Client: A phenylalanine juts from a helical face of this target, a flagellar FliJ protein from Tibeticola, and a nanobody is modelled over it.

The target sequence is: MTSATAILRRAATFEKLRADADAEQQRLARLLKAHQDTASDARRKLEQLQVYRAEYLERMRALEAQPGRWGEVRGMRAFLLRLDEAIRAQEAEVDRTRAAVDQATGAWTQARQRVMAFDQLSERQREELRALAVQEGRRELQEWSALAATGDGSLSRPAPL

The starting nanobody is: QVQLQESGGGLVQAGGSLRLSCAASGRTDGISVMAWFRQTPGKEREFVAAIILELGLALYADSVKGRLTISRGNAKNTVSLQMNVLKPDDTAVYYCAAMDISGDRLEFYWGQGTQVTVSS

The two are predicted to dock like this:
Amino acid sequence: MTSATAILRRAATFEKLRADADAEQQRLARLLKAHQDTASDARRKLEQLQVYRAEYLERMRALEAQPGRWGEVRGMRAFLLRLDEAIRAQEAEVDRTRAAVDQATGAWTQARQRVMAFDQLSERQREELRALAVQEGRRELQEWSALAATGDGSLSRPAPL
Amino acid sequence: QVQLQESGGGLVQAGGSLRLSCAASGRTDGISVMAWFRQTPGKEREFVAAIILELGLALYADSVKGRLTISRGNAKNTVSLQMNVLKPDDTAVYYCAAMDISGDRLEFYWGQGTQVTVSS
């Protein structure tokens, strides 16, 4: 039995491939979310560092105006230099995490396209089955018509599909 | 007011290790940074390390990177300085400091210092 059996085998194959692709899409969606959360945290940390820097700079100016405090001013300037280094490192981290989100988005998009492709292929097989059922219904209608032409008026109409 | 108490200083051979601790008490709500400074006779106080408490972000002077580690302690408002591969040049009085920026002005608090001596 080649036609209907072949269609059913292809439909089963495409549905298995779609299910596998769907599982991979869901895995990649979880990874994408994790990368998005990491990127959001990195941006938040950068904002916090920038606020700290601004607040320390403002207060350092007030400290500089006070005589006898220049040991503390020198210590604060050393701290601010290291804070500026940390801010530049955090800016690079924000860029790295954004790139990771972009890559994960691309992978997720490709996986979604595979799910959609296999779903379409599976639907194509289901359409072929419906076409065969219509064709079988037309043969049955022709048989009923031939039997009615021989004088058997008790024939039931075939059900439409 | 904030009071800072250092501990853990002492005498150690070159290549050895020490762990300093500092505990803050009093009105500690607004402390945003805790730090370590050190001073040798005839020199100005030198920045060693700091930690931004809310972020857990550690910052170091170049002279101590890779040998010294600042971390938050398990106890509230406590920091420690793990000092490894100590050199005679690390001999100094180590001061804990706390910085409070919650008001309009910077409040800077100092501990009394703890002596670290590294022998050849």

What does the site look like?

Consultant: That residue is the target's Phe79. With Tyr52, Tyr56 and Met76 it forms a largely nonpolar patch, bordered by charged residues such as Arg59, Glu72 and Arg82. Numbering is sequential along each chain, with no antibody scheme. Every structure here, and every verdict on binding, is computed rather than measured. Each mutant is compared with the parent, meaning the best design so far.

Client: What does L106H do? The nanobody's Leu106, in CDR3, rests against the target's Arg59 and Met76.

Consultant: It is predicted to impair binding, and the mutant has no reliable placement. A polar imidazole probably suits the methionine less well than leucine does. The parent stays.

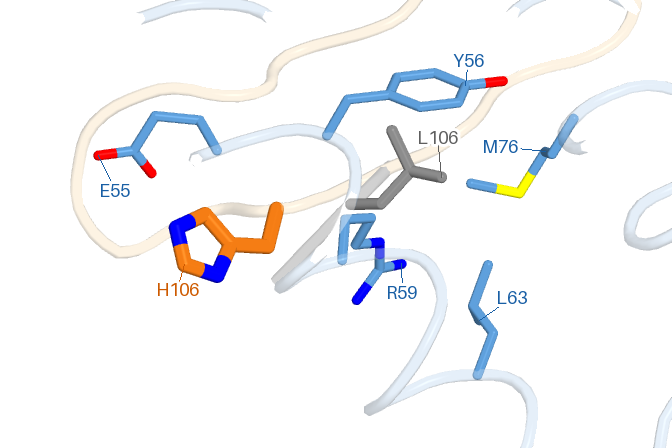
L106H near the target's Glu55, Tyr56, Arg59, Leu63 and Met76, with the old side chain gray, the new one orange and target residues blue. These views use one predicted model apiece and draw its polar contacts as dashes; the text follows the consensus of the predictions, so the two can differ.

Client: And I52P, in CDR2, where the nanobody's Ile52 lies against the target's Tyr52?

Consultant: The predicted effect is strongly negative, so isoleucine stays. No trustworthy complex emerges. Proline offers the ring less surface and may also distort the start of the loop.

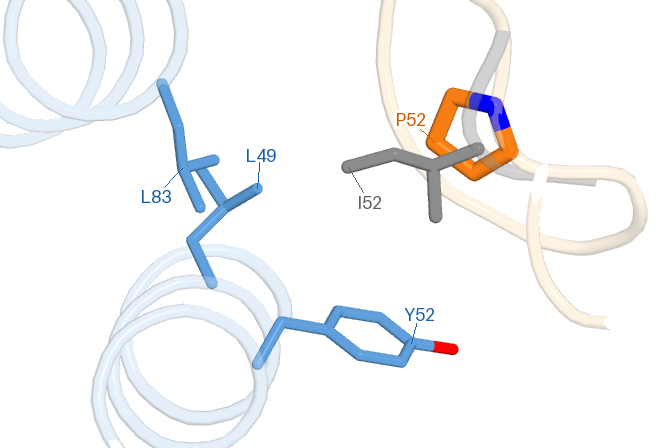
I52P, overlaid on the parent's pose, with the target's Leu49, Tyr52 and Leu83.

Client: Ala50 in CDR2 touches the target's Phe79. What about A50S?

Consultant: It is predicted to weaken binding and is dropped. The binding mode becomes uncertain; a hydroxyl buried against the ring would plausibly lack a hydrogen-bond partner.

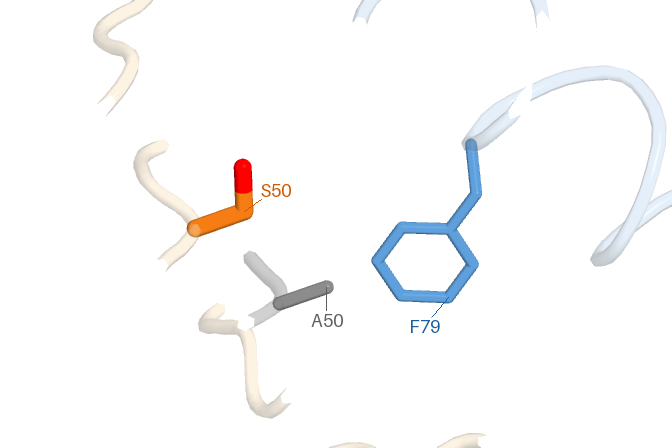
A50S with the target's Phe79.

Client: How does F108L fare? Phe108 in CDR3 leans on the target's Met76.

Consultant: This substitution is predicted to improve binding, and the mutant becomes the parent. Leu108 lies against the target's Glu72 instead. A smaller, still nonpolar side chain may fit this edge more easily.

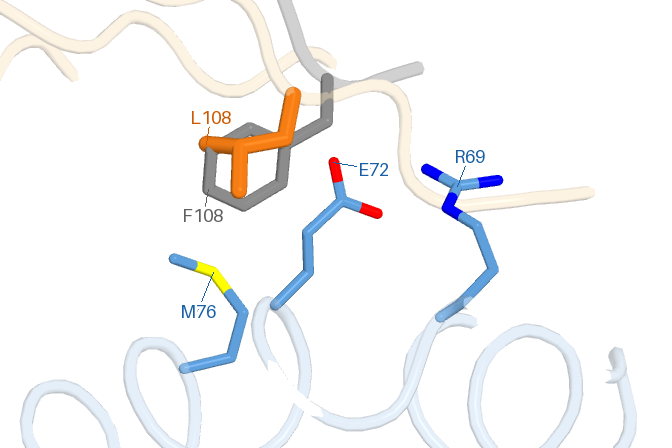
F108L with the target's Arg69, Glu72 and Met76.

Client: In this parent, Ser32 of CDR1 makes no consistent contact with the target. What happens with S32N?

Consultant: The predicted effect is negative, and serine is kept. Asn32 does form a hydrogen bond to the target's Tyr56, so the contacts leave the result unexplained.

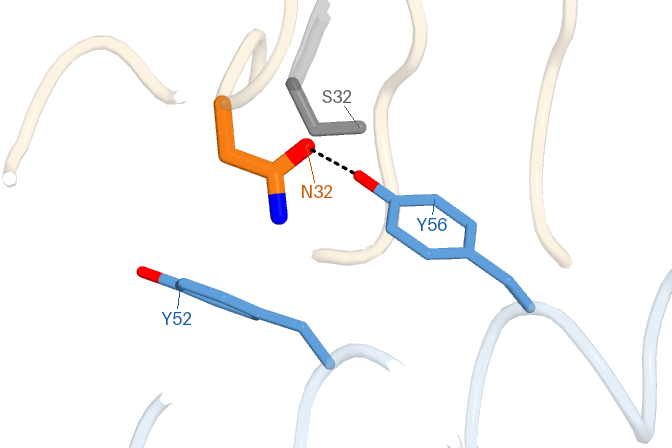
S32N with the target's Tyr52 and Tyr56.

Client: What about M99F, in CDR3, where Met99 sits against the target's Met76 and Phe79?

Consultant: It is predicted to strengthen binding and joins F108L in the parent. Phe99 keeps both contacts and adds the target's Tyr56, while the nanobody's Ser32 now reaches the target's Tyr52. A rigid ring probably fills the space among these aromatics better than a flexible chain.

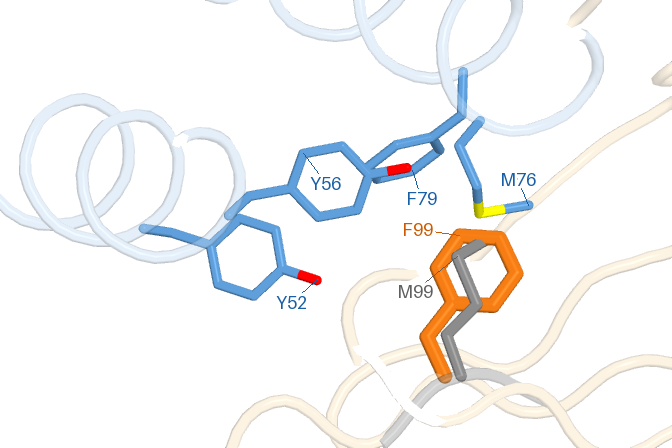
M99F with the target's Tyr52, Tyr56, Met76 and Phe79.

Client: Leu55 in CDR2 covers the target's Gln48 and Leu49. What comes of L55N?

Consultant: It is predicted to impair binding severely, so leucine remains. The mutant finds no convincing position. Asparagine is similar in size, which suggests that leucine's nonpolar character matters beside Leu49.

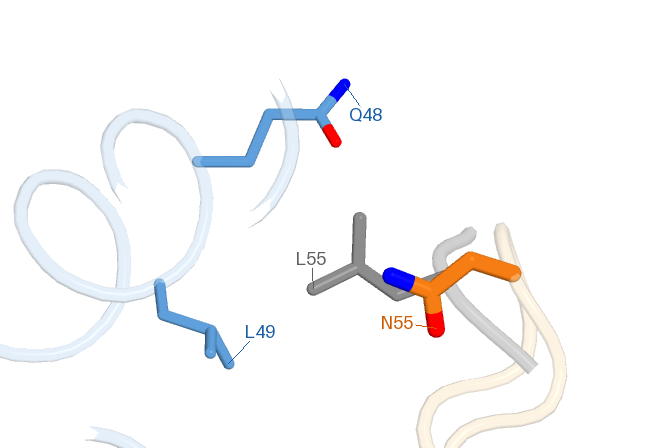
L55N, overlaid on the parent's pose, with the target's Gln48 and Leu49.

Client: And I101V? Ile101 in CDR3 touches the target's Tyr52, Glu55 and Arg59, and its backbone hydrogen-bonds to that arginine.

Consultant: The predicted effect is strongly negative, and the parent stands. Val101 keeps its Arg59 contacts and meets Tyr56, but leaves Tyr52 and Glu55. The nanobody's Ser32 loses its hydrogen bond to Tyr52, and Val33 loses contact with that ring. Isoleucine's extra carbon may help seat this whole cluster.

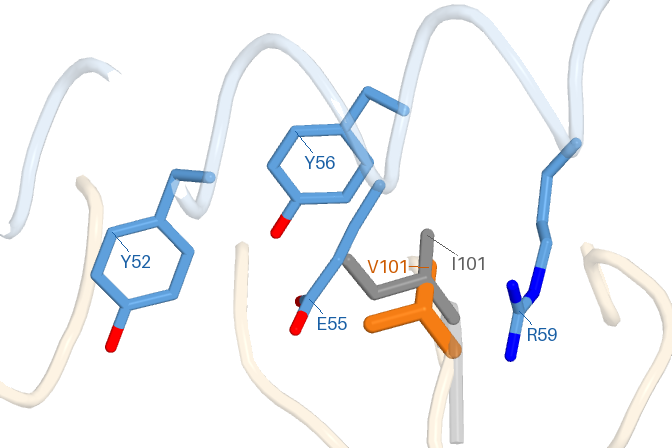
I101V with the target's Tyr52, Glu55, Tyr56 and Arg59.

Client: The nanobody's Leu108 now contacts both Glu72 and Met76 of the target. What does L108P do?

Consultant: It is predicted to weaken binding and is set aside. Pro108 has no lasting contact, and the same Ser32 and Val33 links to the target's Tyr52 disappear. Gains elsewhere, including hydrogen bonds from the nanobody's Glu54 to Gln48 and Tyr52, apparently fail to compensate. Proline probably lacks the reach and may reshape CDR3.

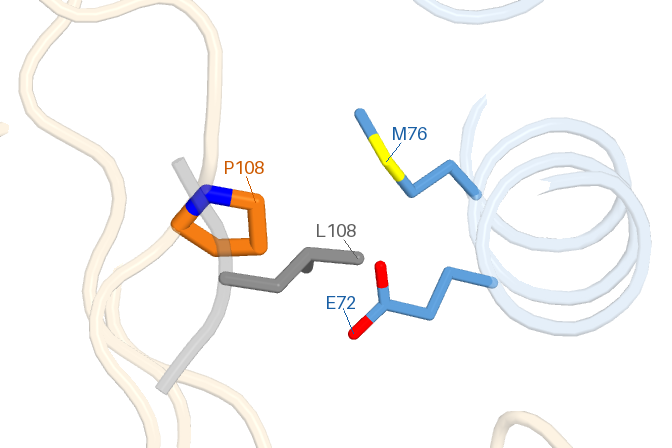
L108P with the target's Glu72 and Met76.

Client: Ser32 in this parent lies against the target's Tyr52 and hydrogen-bonds to it. What about S32A?

Consultant: The predicted effect is negative and large, so it is not kept. The complex cannot be placed with confidence. Alanine removes only the hydroxyl, suggesting that a polar group is useful here.

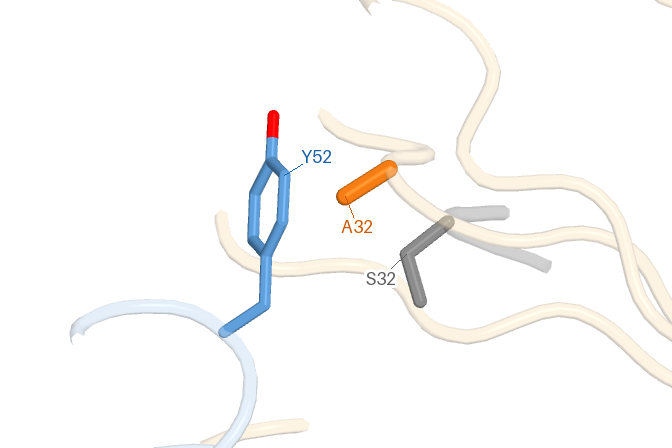
S32A with the target's Tyr52.

Client: And S32N on this parent, replacing that same serine and its links to the target's Tyr52?

Consultant: Here it is predicted to improve binding, and the mutant becomes the parent. Asn32 nestles against both target tyrosines and hydrogen-bonds to Tyr56. The nanobody's Glu54 and Leu55 gain contacts with Tyr52, while Val33 and Ile101 lose theirs. The two S32N mutants differ only by M99F, so Phe99 may position the surroundings to let the amide fit against both rings.

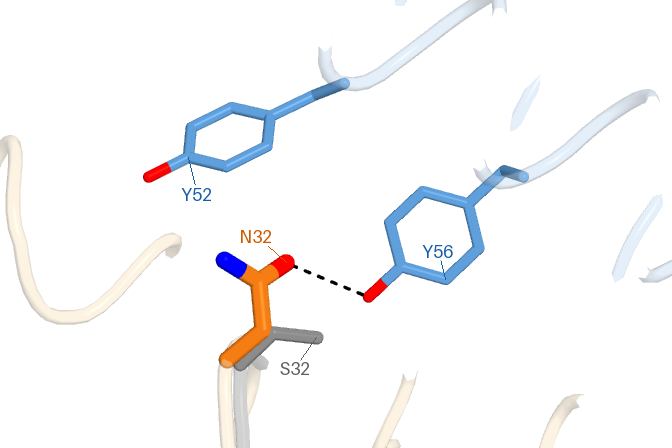
S32N with the target's Tyr52 and Tyr56.

Client: Glu54 in CDR2 hydrogen-bonds to the target's Gln48 and Tyr52. How does E54D compare?

Consultant: The predicted effect is about neutral, and glutamate stays. Asp54 gives up Gln48 but keeps the Tyr52 bond and rests against the ring. The Gln48 bond may be dispensable, or offset by that new contact.

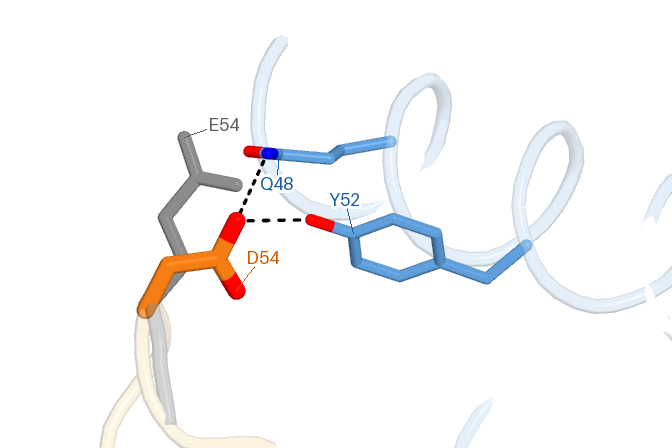
E54D with the target's Gln48 and Tyr52.

Client: What of L55Y, given that the nanobody's Leu55 now touches the target's Gln48, Leu49 and Tyr52?

Consultant: It is predicted to weaken binding greatly and is discarded. No dependable arrangement is found. Tyrosine may be too bulky; taken with asparagine, this suggests the spot prefers a mid-sized aliphatic side chain.

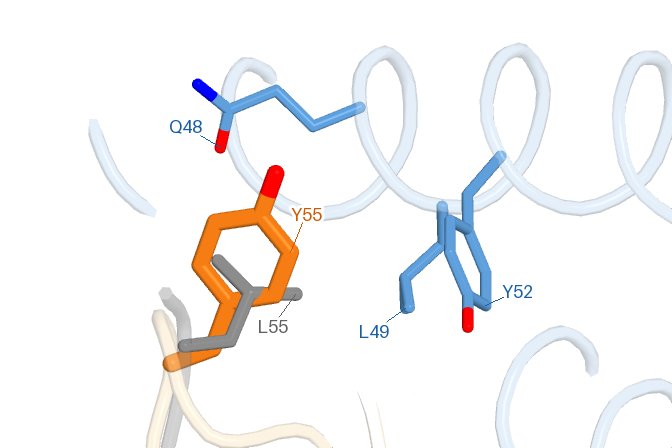
L55Y with the target's Gln48, Leu49 and Tyr52.

Client: And L108D, where the nanobody's leucine lies across the target's Glu72 and Met76?

Consultant: The predicted effect is strongly negative, leaving the parent unchanged. The docking is uncertain, but a carboxylate would probably repel Glu72 and offer Met76 little nonpolar surface.

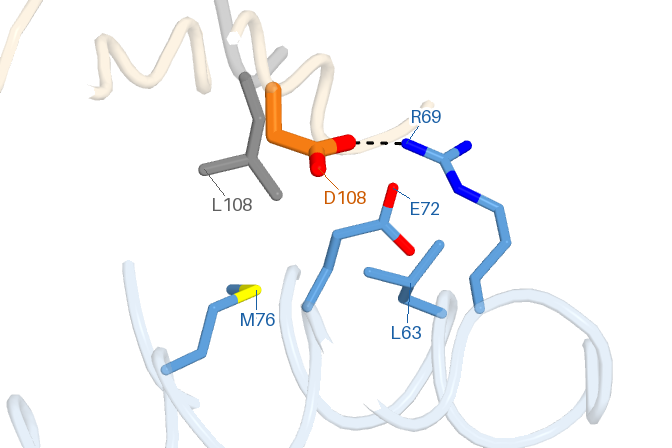
L108D with the target's Leu63, Arg69, Glu72 and Met76.

Client: The nanobody's Ile101 now contacts the target's Glu55, Tyr56 and Arg59, with its backbone bond to Arg59. What does I101P do?

Consultant: It is predicted to impair binding sharply, so isoleucine is retained. Pro101 touches only Glu55, and the backbone bond is gone. The nanobody's Leu106 trades Tyr56 for Arg59, and Leu108 leaves Met76, suggesting that proline rearranges the loop.

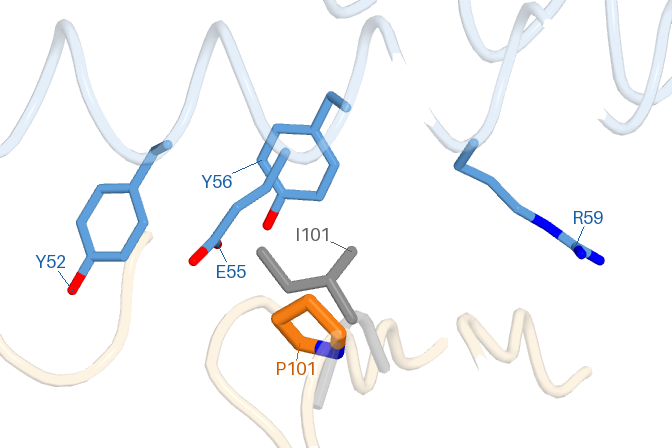
I101P with the target's Tyr52, Glu55, Tyr56 and Arg59.

Client: What about I101Q, replacing that isoleucine against the same target residues?

Consultant: The predicted effect is strongly negative, and the parent holds. Gln101 only grazes Glu55. The target's Arg59 loses its backbone bonds from nanobody positions 101 and 103, engaging Leu106 and forming a salt bridge with Glu107 instead. The nanobody's Trp110 also loses its bond to Glu72. Together with valine and proline, this suggests that both isoleucine's shape and its nonpolar character matter.

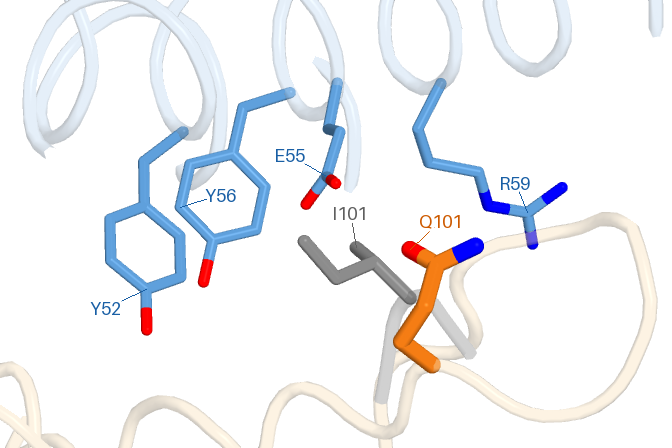
I101Q with the target's Tyr52, Glu55, Tyr56 and Arg59.

Client: Which design comes out best overall?

Consultant: The one carrying S32N+M99F+F108L. It is predicted to bind far better than the start, though its modelled interface is only moderately certain.

Its sequence is: QVQLQESGGGLVQAGGSLRLSCAASGRTDGINVMAWFRQTPGKEREFVAAIILELGLALYADSVKGRLTISRGNAKNTVSLQMNVLKPDDTAVYYCAAFDISGDRLELYWGQGTQVTVSS

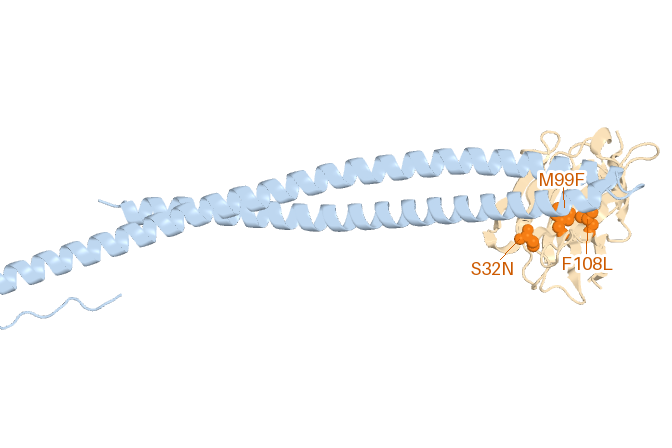
The whole final complex, with the target pale blue, the nanobody pale orange and side chains that differ from the start as orange spheres.

Client: So what does this target want from a binder?

Consultant: The predictions favor close nonpolar cover of its aromatic patch. On the nanobody, that means Phe99 against the target's Tyr56, Met76 and Phe79, a small Ala50 at Phe79, Ile52 at Tyr52, and Leu55 beside Leu49. In CDR3 they favor Ile101, whose backbone bonds to the target's Arg59, and leucines at 106 and 108 over Met76.

Polar groups suit the tyrosines: asparagine at nanobody position 32, favored only with Phe99 present, and either acid at 54. Framework salt bridges, from Glu44 to the target's Arg74 and from Asp62 to Arg82, line the rim, although no mutant tests them.

The predictions argue against proline at nanobody positions 52, 101 and 108, polar replacements at 50, 55, 101 and 106, and an acid facing the target's Glu72. They also disfavor shortening Ile101, putting a bulky ring at 55, and stripping the polar group from 32.